The starting design was a 71-residue minibinder that laid two helices against profilin, an actin-binding protein, from Trichoplax. None of the designs described here was made or assayed, and all structures and effects on binding are predictions.

Target sequence: MSWDGFITKIVASGKVAQAAIYGRDGCIWALSPGFQLSGDEVKVILDYKKNISSLKTDGFTVNGVKYTLLTVAQDQCMLIGTAQQGGGVYISFTKQAFVLGTYTHSMQPGPCETVISETAEELIKLGY

Starting binder sequence: NEEPLDEEEREEYRELQENMADFARRTYEHYGRYGAGATPEEIEDFIRHIYENVMLRAWRRRVRERRAARQ

On the binder's first helix, Asp22 formed a salt bridge with target Lys56, and Arg26 lay against the same lysine. Phe23, His30 and Tyr34 covered target Leu70 and Thr71, Thr82 and Ala83, and Gln84, respectively. On the second helix, Phe46 met target Pro109, Ile50 met Ile80, and Met55 met Thr71, while His49, Ile50 and Val54 gathered around target Glu113. Farther along, Ala58 rested on target Asp75, and Arg57 and Arg62 paired with target Glu121 and Asp75.

Each candidate was built from, and compared with, the best design so far, called the reference. Swaps always refer to binder residues.

## Candidate 1: position 49

His49→Trp, in the second helix, was expected to reduce affinity. The histidine had both packed against target Glu113 and hydrogen-bonded to it, whereas the variant could not be placed reliably on the target. The larger indole may have been unable to present its hydrogen-bond donor in the same space.

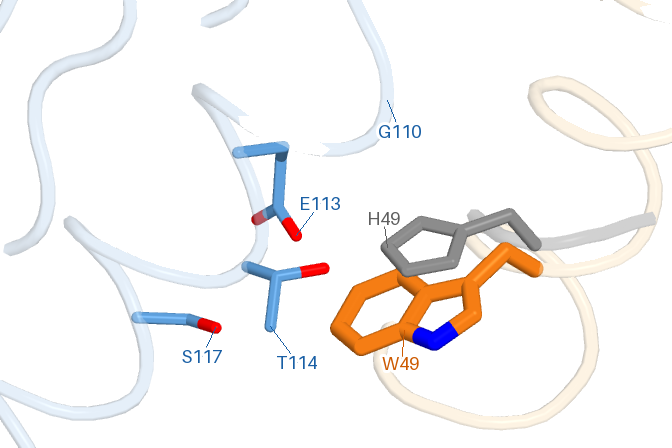
His49→Trp near target Gly110, Glu113, Thr114 and Ser117, with the old side chain gray, the new one orange and target residues blue. Throughout, dashed lines are the polar contacts of just the one model drawn; the text goes by what most predictions agree on, which may be fewer bonds.

## Candidate 2: position 42

Glu42→Thr left expected affinity essentially unchanged. This second-helix glutamate had only grazed target Gln108, and the shorter threonine found no lasting partner. The charge apparently contributed little, and the swap was not kept.

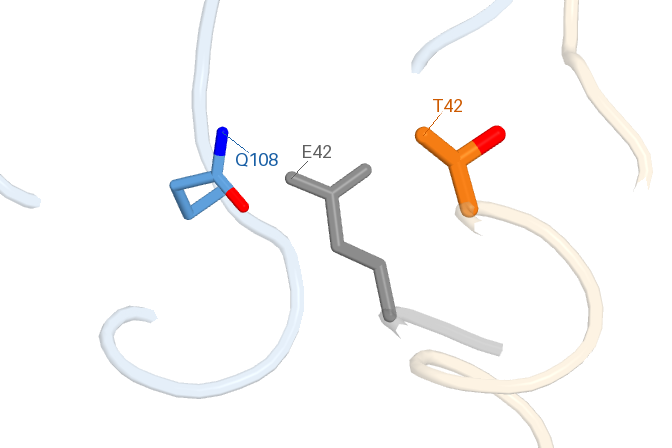
Glu42→Thr beside target Gln108.

## Candidate 3: position 23

Affinity was expected to fall with Phe23→His. In the first helix, the phenyl ring had lain on Leu70 and Thr71 of a target strand; with histidine, the binding geometry became uncertain. Imidazole is also aromatic, but its polar nitrogens were probably poor partners for this largely nonpolar patch.

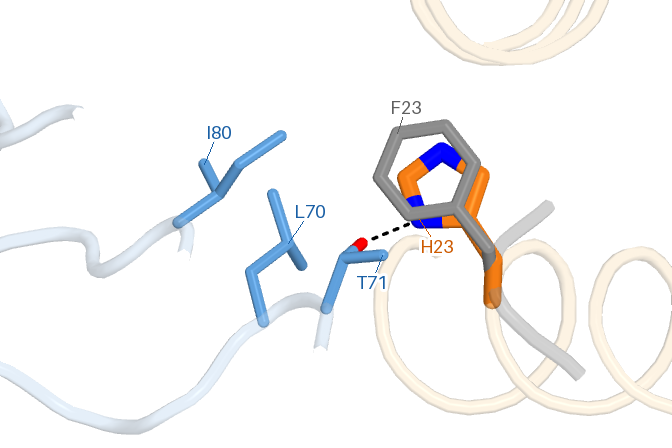
Phe23→His with target Leu70, Thr71 and Ile80.

## Candidate 4: position 61

Arg61→Tyr was also expected to weaken binding. The arginine, late in the second helix, had only brushed target Glu121, yet the variant had no dependable placement. So marginal a contact hardly explained the result, although a positive charge may have been useful near this acidic residue.

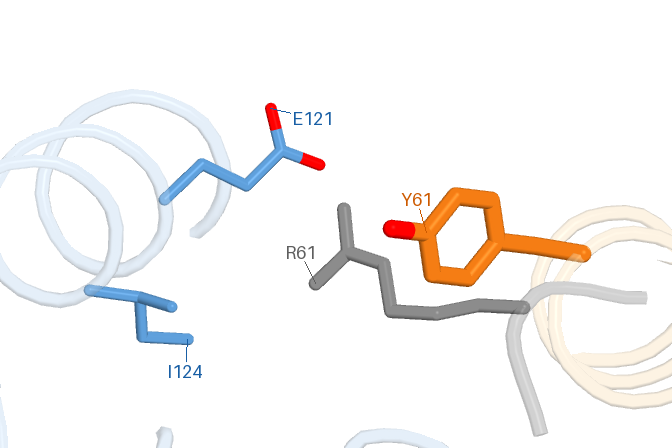
Arg61→Tyr near target Glu121 and Ile124.

## Candidate 5: position 31

No clear change in affinity was expected from Tyr31→Phe. The first-helix tyrosine had sat at the fringe of target Tyr103 and Pro109, and phenylalanine made no persistent contact. Binder His49 also stopped packing against target Glu113. The hydroxyl seemed dispensable, but its removal offered no advantage, and the reference stood.

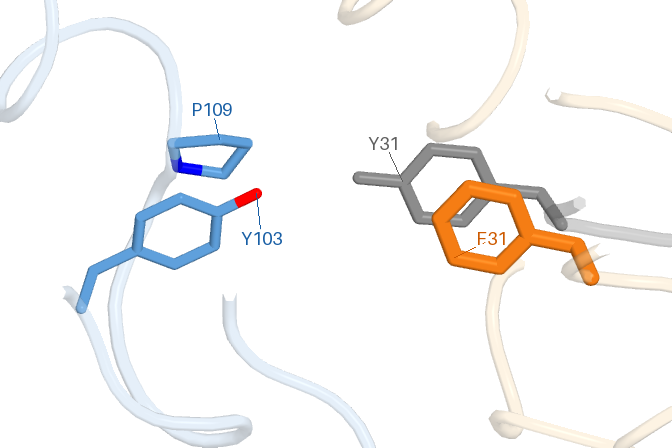
Tyr31→Phe beside target Tyr103 and Pro109.

## Candidate 6: position 46

Phe46→Ile was expected to lower affinity. The second-helix ring had rested on target Pro109, and without it the complex could not be modelled with confidence. Aromatic faces stack well on proline, an arrangement that branched isoleucine probably could not reproduce despite being hydrophobic.

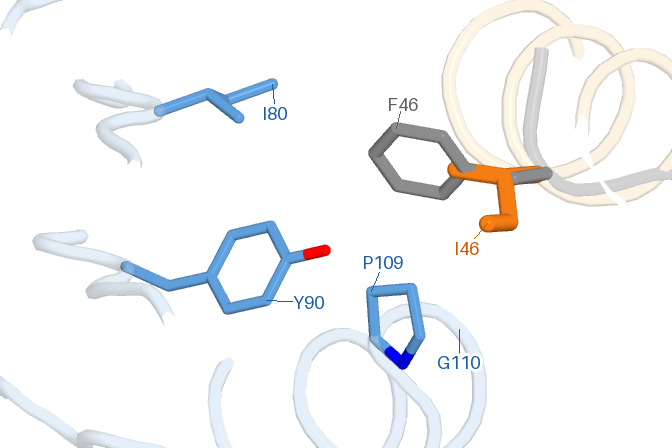
Phe46→Ile, laid onto the earlier design's pose, with target Ile80, Tyr90, Pro109 and Gly110.

## Candidate 7: positions 22, 46 and 61

Together, Asp22→Asn, Phe46→Tyr and Arg61→Glu were expected to reduce affinity, and no convincing bound arrangement emerged. Asparagine removed the charge that had paired with target Lys56, tyrosine added a hydroxyl to the ring that had covered Pro109, and glutamate put a like charge near Glu121. Any of these could have been responsible.

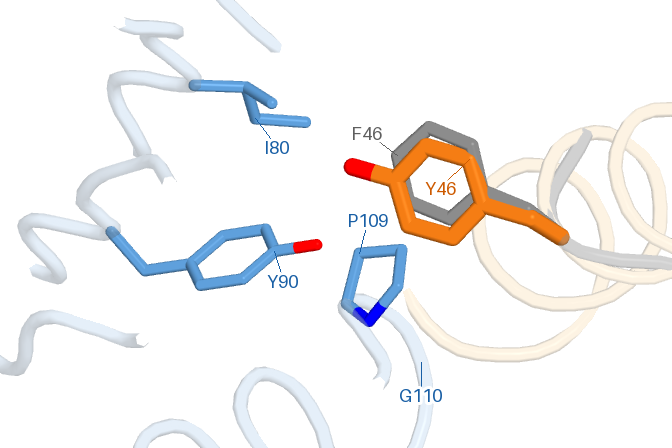
Phe46→Tyr, laid onto the earlier design's pose, with target Ile80, Tyr90, Pro109 and Gly110.

## Candidate 8: position 23

With Phe23→Val, expected affinity stayed about level. Valine still packed on target Leu70 and Thr71, suggesting that a nonpolar side chain could serve without a ring. Binder Arg26 gained a hydrogen bond to the backbone of target Leu70 and binder Met55 reached target Ala73, but the salt bridge from Arg57 to target Glu121 disappeared. Phenylalanine was retained.

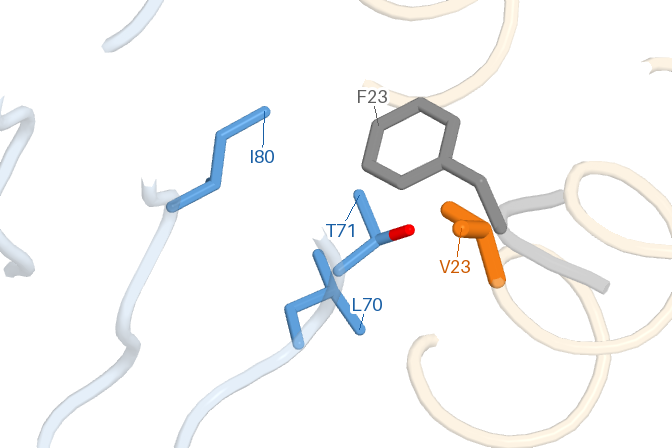
Phe23→Val with target Leu70, Thr71 and Ile80.

## Candidate 9: position 26

The charge reversal Arg26→Glu was expected to leave affinity much as it was. Where arginine had packed against target Lys56, glutamate formed a salt bridge, and binder His30 additionally reached target Leu70. The ion pair may have gained little because water competes for exposed charges and binder Asp22 was already available to the lysine. The swap was not adopted.

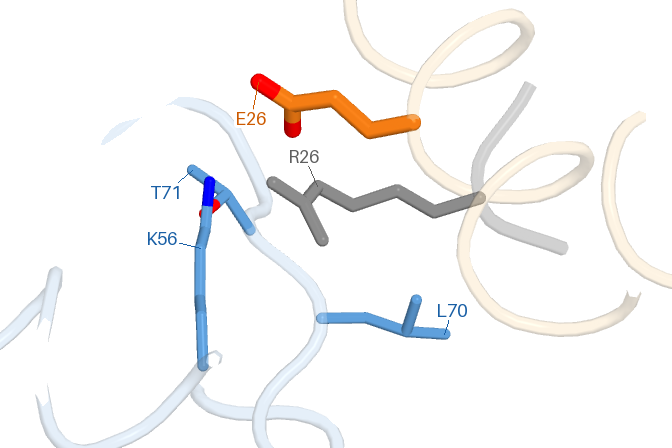
Arg26→Glu near target Lys56, Leu70 and Thr71.

## Candidate 10: positions 19, 23 and 31

Weaker binding was expected from the first-helix combination of Asn19→Tyr, Phe23→Ser and Tyr31→Ile. Asn19 had lacked a stable partner and Tyr31 had been peripheral, but Phe23 had covered target Leu70 and Thr71. The variant's position on the target was unresolved. Small, polar serine was a plausible cause, though it was not examined alone.

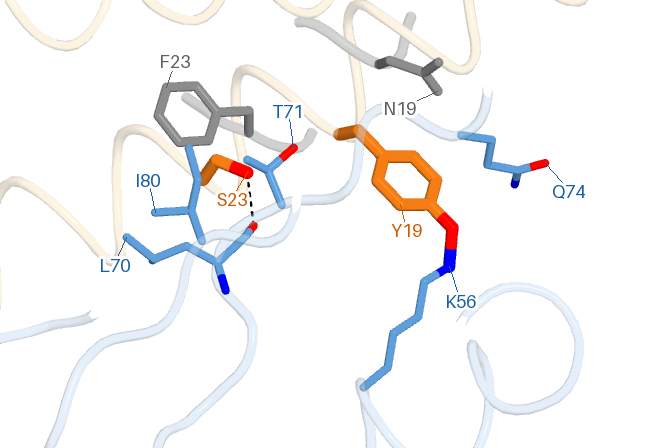
Phe23→Ser and Asn19→Tyr with target Lys56, Leu70, Thr71, Gln74 and Ile80.

## Candidate 11: position 23

Phe23→Asn was expected to reduce affinity. The packing on target Leu70 and Thr71 gave way to an uncertain binding mode, as it had with histidine. Set beside the tolerated valine, this pointed to polarity more than size as the difficulty, since an amide is costly to bury without hydrogen-bond partners.

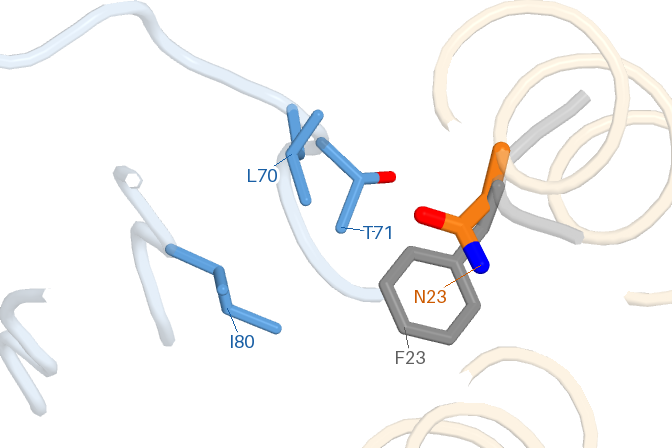
Phe23→Asn with target Leu70, Thr71 and Ile80.

## Candidate 12: position 52

Glu52→Tyr was expected to enhance affinity and became the reference. Neither side chain at this second-helix position made steady contact with the target, although binder Arg26 gained a hydrogen bond to the backbone of target Leu70. Any benefit was presumably indirect, perhaps through the binder's own packing or the removal of a negative charge.

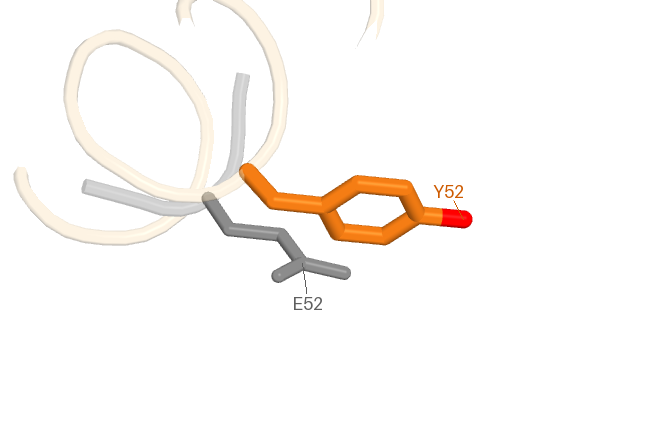
Glu52→Tyr, with no target residue close enough to be drawn.

## Candidate 13: position 58

Ala58→Pro, added to that new reference, was expected to raise affinity and was carried forward. Alanine had by then touched both target Asp75 and Gln76; proline touched only Gln76, and the bond from binder Arg26 to the target backbone was lost. These contacts did not explain the gain. Proline often bends a helix, which might have altered how the end of the second helix settled.

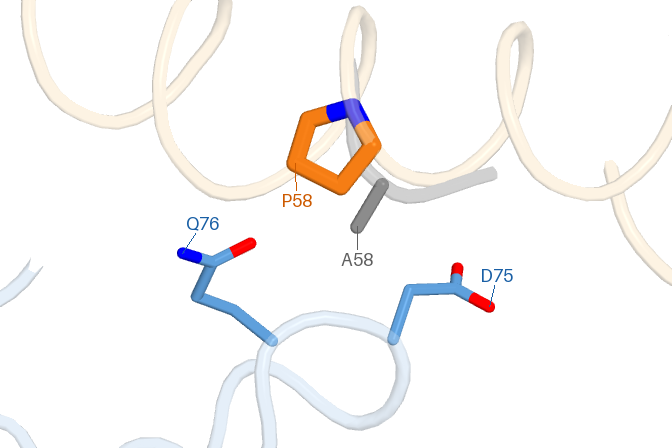
Ala58→Pro beside target Asp75 and Gln76.

## Candidate 14: position 44

Glu44→Asp made no appreciable difference to expected affinity. The swap shortened a second-helix side chain while preserving its charge, and neither form engaged the target. The reference was unchanged.

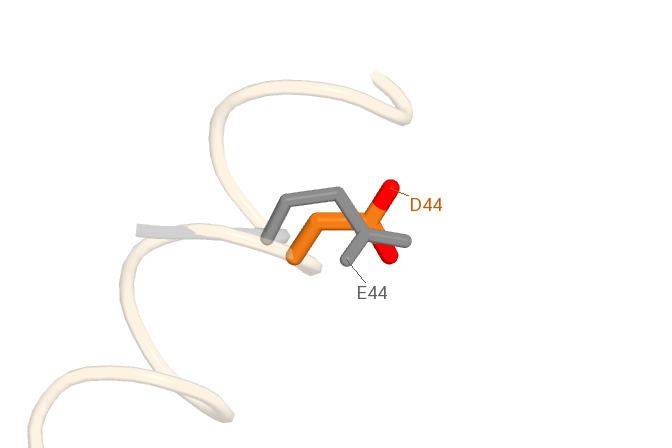
Glu44→Asp, with no target residue close enough to be drawn.

## Candidate 15: positions 32 and 44

When Gly32→Ala accompanied Glu44→Asp, affinity was expected to increase, and both swaps were kept. Neither position held a target contact before or after. Because Asp44 alone had been neutral, Ala32 was the likelier source of the gain. Alanine favors helical structure more than glycine does and may have steadied the first helix near His30 and Tyr34.

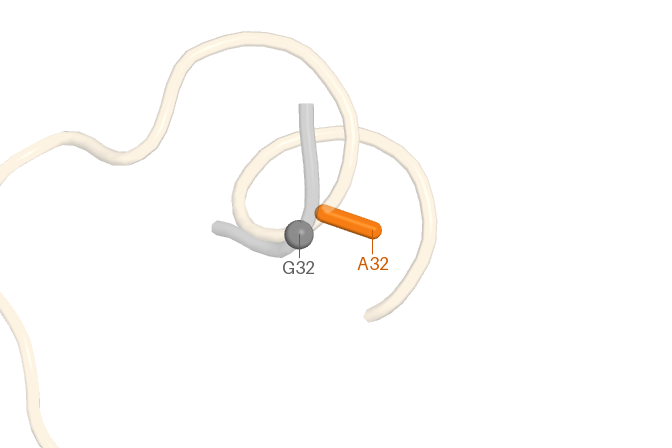
Gly32→Ala, with no target residue close enough to be drawn.

## Candidate 16: positions 24, 36 and 51

Ala24→Glu, Ala36→Val and Tyr51→Glu were jointly expected to enhance affinity, and all entered the reference. In the loop between the helices, Ala36 had only skimmed target Gly86, whereas the larger valine packed on both Gln85 and Gly86. Binder Pro58 also came to rest on target Asp75. Positions 24 and 51, in the first and second helices, remained without steady target contacts. Better loop packing was an attractive explanation, but the contributions could not be separated.

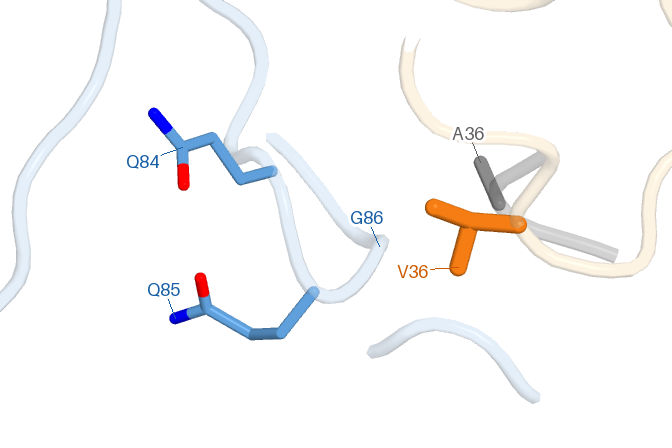
Ala36→Val with target Gln84, Gln85 and Gly86.

## Candidate 17: positions 23 and 34

Phe23→Ile with Tyr34→Ser was expected to reduce affinity sharply. Isoleucine still packed on target Leu70 and Thr71, and serine still touched target Gln84, but the tyrosine's hydrogen bond to that glutamine was gone. Binder Asp22 lost its salt bridge to target Lys56, and Val54 and Met55 left target Gln76 and Thr71. New contacts from Arg26 to the target's Leu70 backbone and from Arg62 to target Asp75 did not compensate. Valine's earlier tolerance at position 23 cast suspicion on Ser34, although neither swap was isolated.

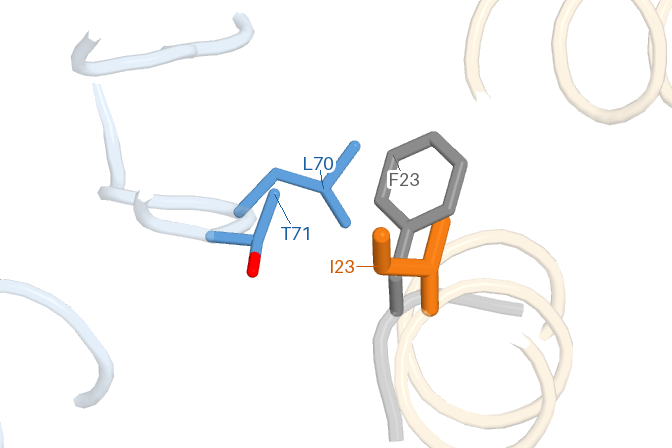
Phe23→Ile beside target Leu70 and Thr71.

## The final design and the target's preferences

Candidate 16 was the best design overall, with a confidently modelled interface and an expected affinity far above that of the start. It carried Ala24→Glu, Gly32→Ala, Ala36→Val, Glu44→Asp, Tyr51→Glu, Glu52→Tyr and Ala58→Pro.

Final binder sequence: NEEPLDEEEREEYRELQENMADFERRTYEHYARYGVGATPEEIDDFIRHIEYNVMLRPWRRRVRERRAARQ

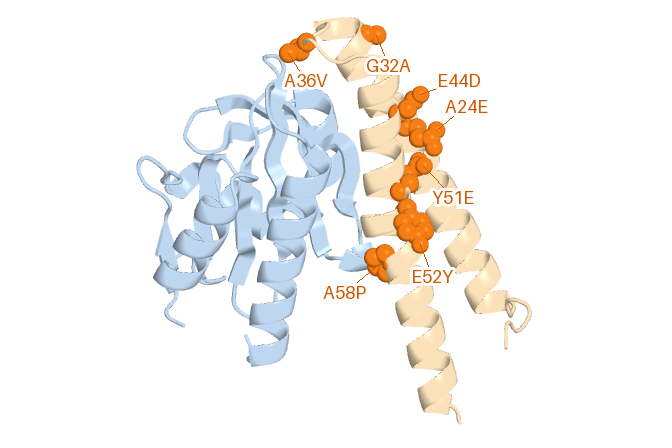
The final complex, with the target pale blue, the binder pale orange and side chains that differ from the start as orange spheres.

The predictions favored a nonpolar center: phenylalanine or valine at binder position 23 over target Leu70 and Thr71, and phenylalanine at 46 over Leu70 and Pro109. Ile50, Val54 and Met55, never varied, extended this surface across target Ile80, Tyr90, Met78 and Thr71. Around the center, the best model had hydrogen bonds from His49 to target Glu113 and the Gly110 backbone, from His30 to Thr82 and the Ala83 backbone, and from Tyr34 to Gln84. Acidic Asp22 and basic Arg62 complemented target Lys56 and Asp75, while Val36 covered the target's Gln85 and Gly86, and Pro58 and Trp59 lay by Asp75.

The predictions disfavored polar residues at 23, isoleucine at 46, tryptophan at 49, tyrosine at 61, and Ile23 combined with Ser34. A new salt bridge from position 26 offered no clear advantage. What they favored was preserving the central contacts while adjusting their surroundings, including positions such as 32 and 52 that made no steady contact with the target.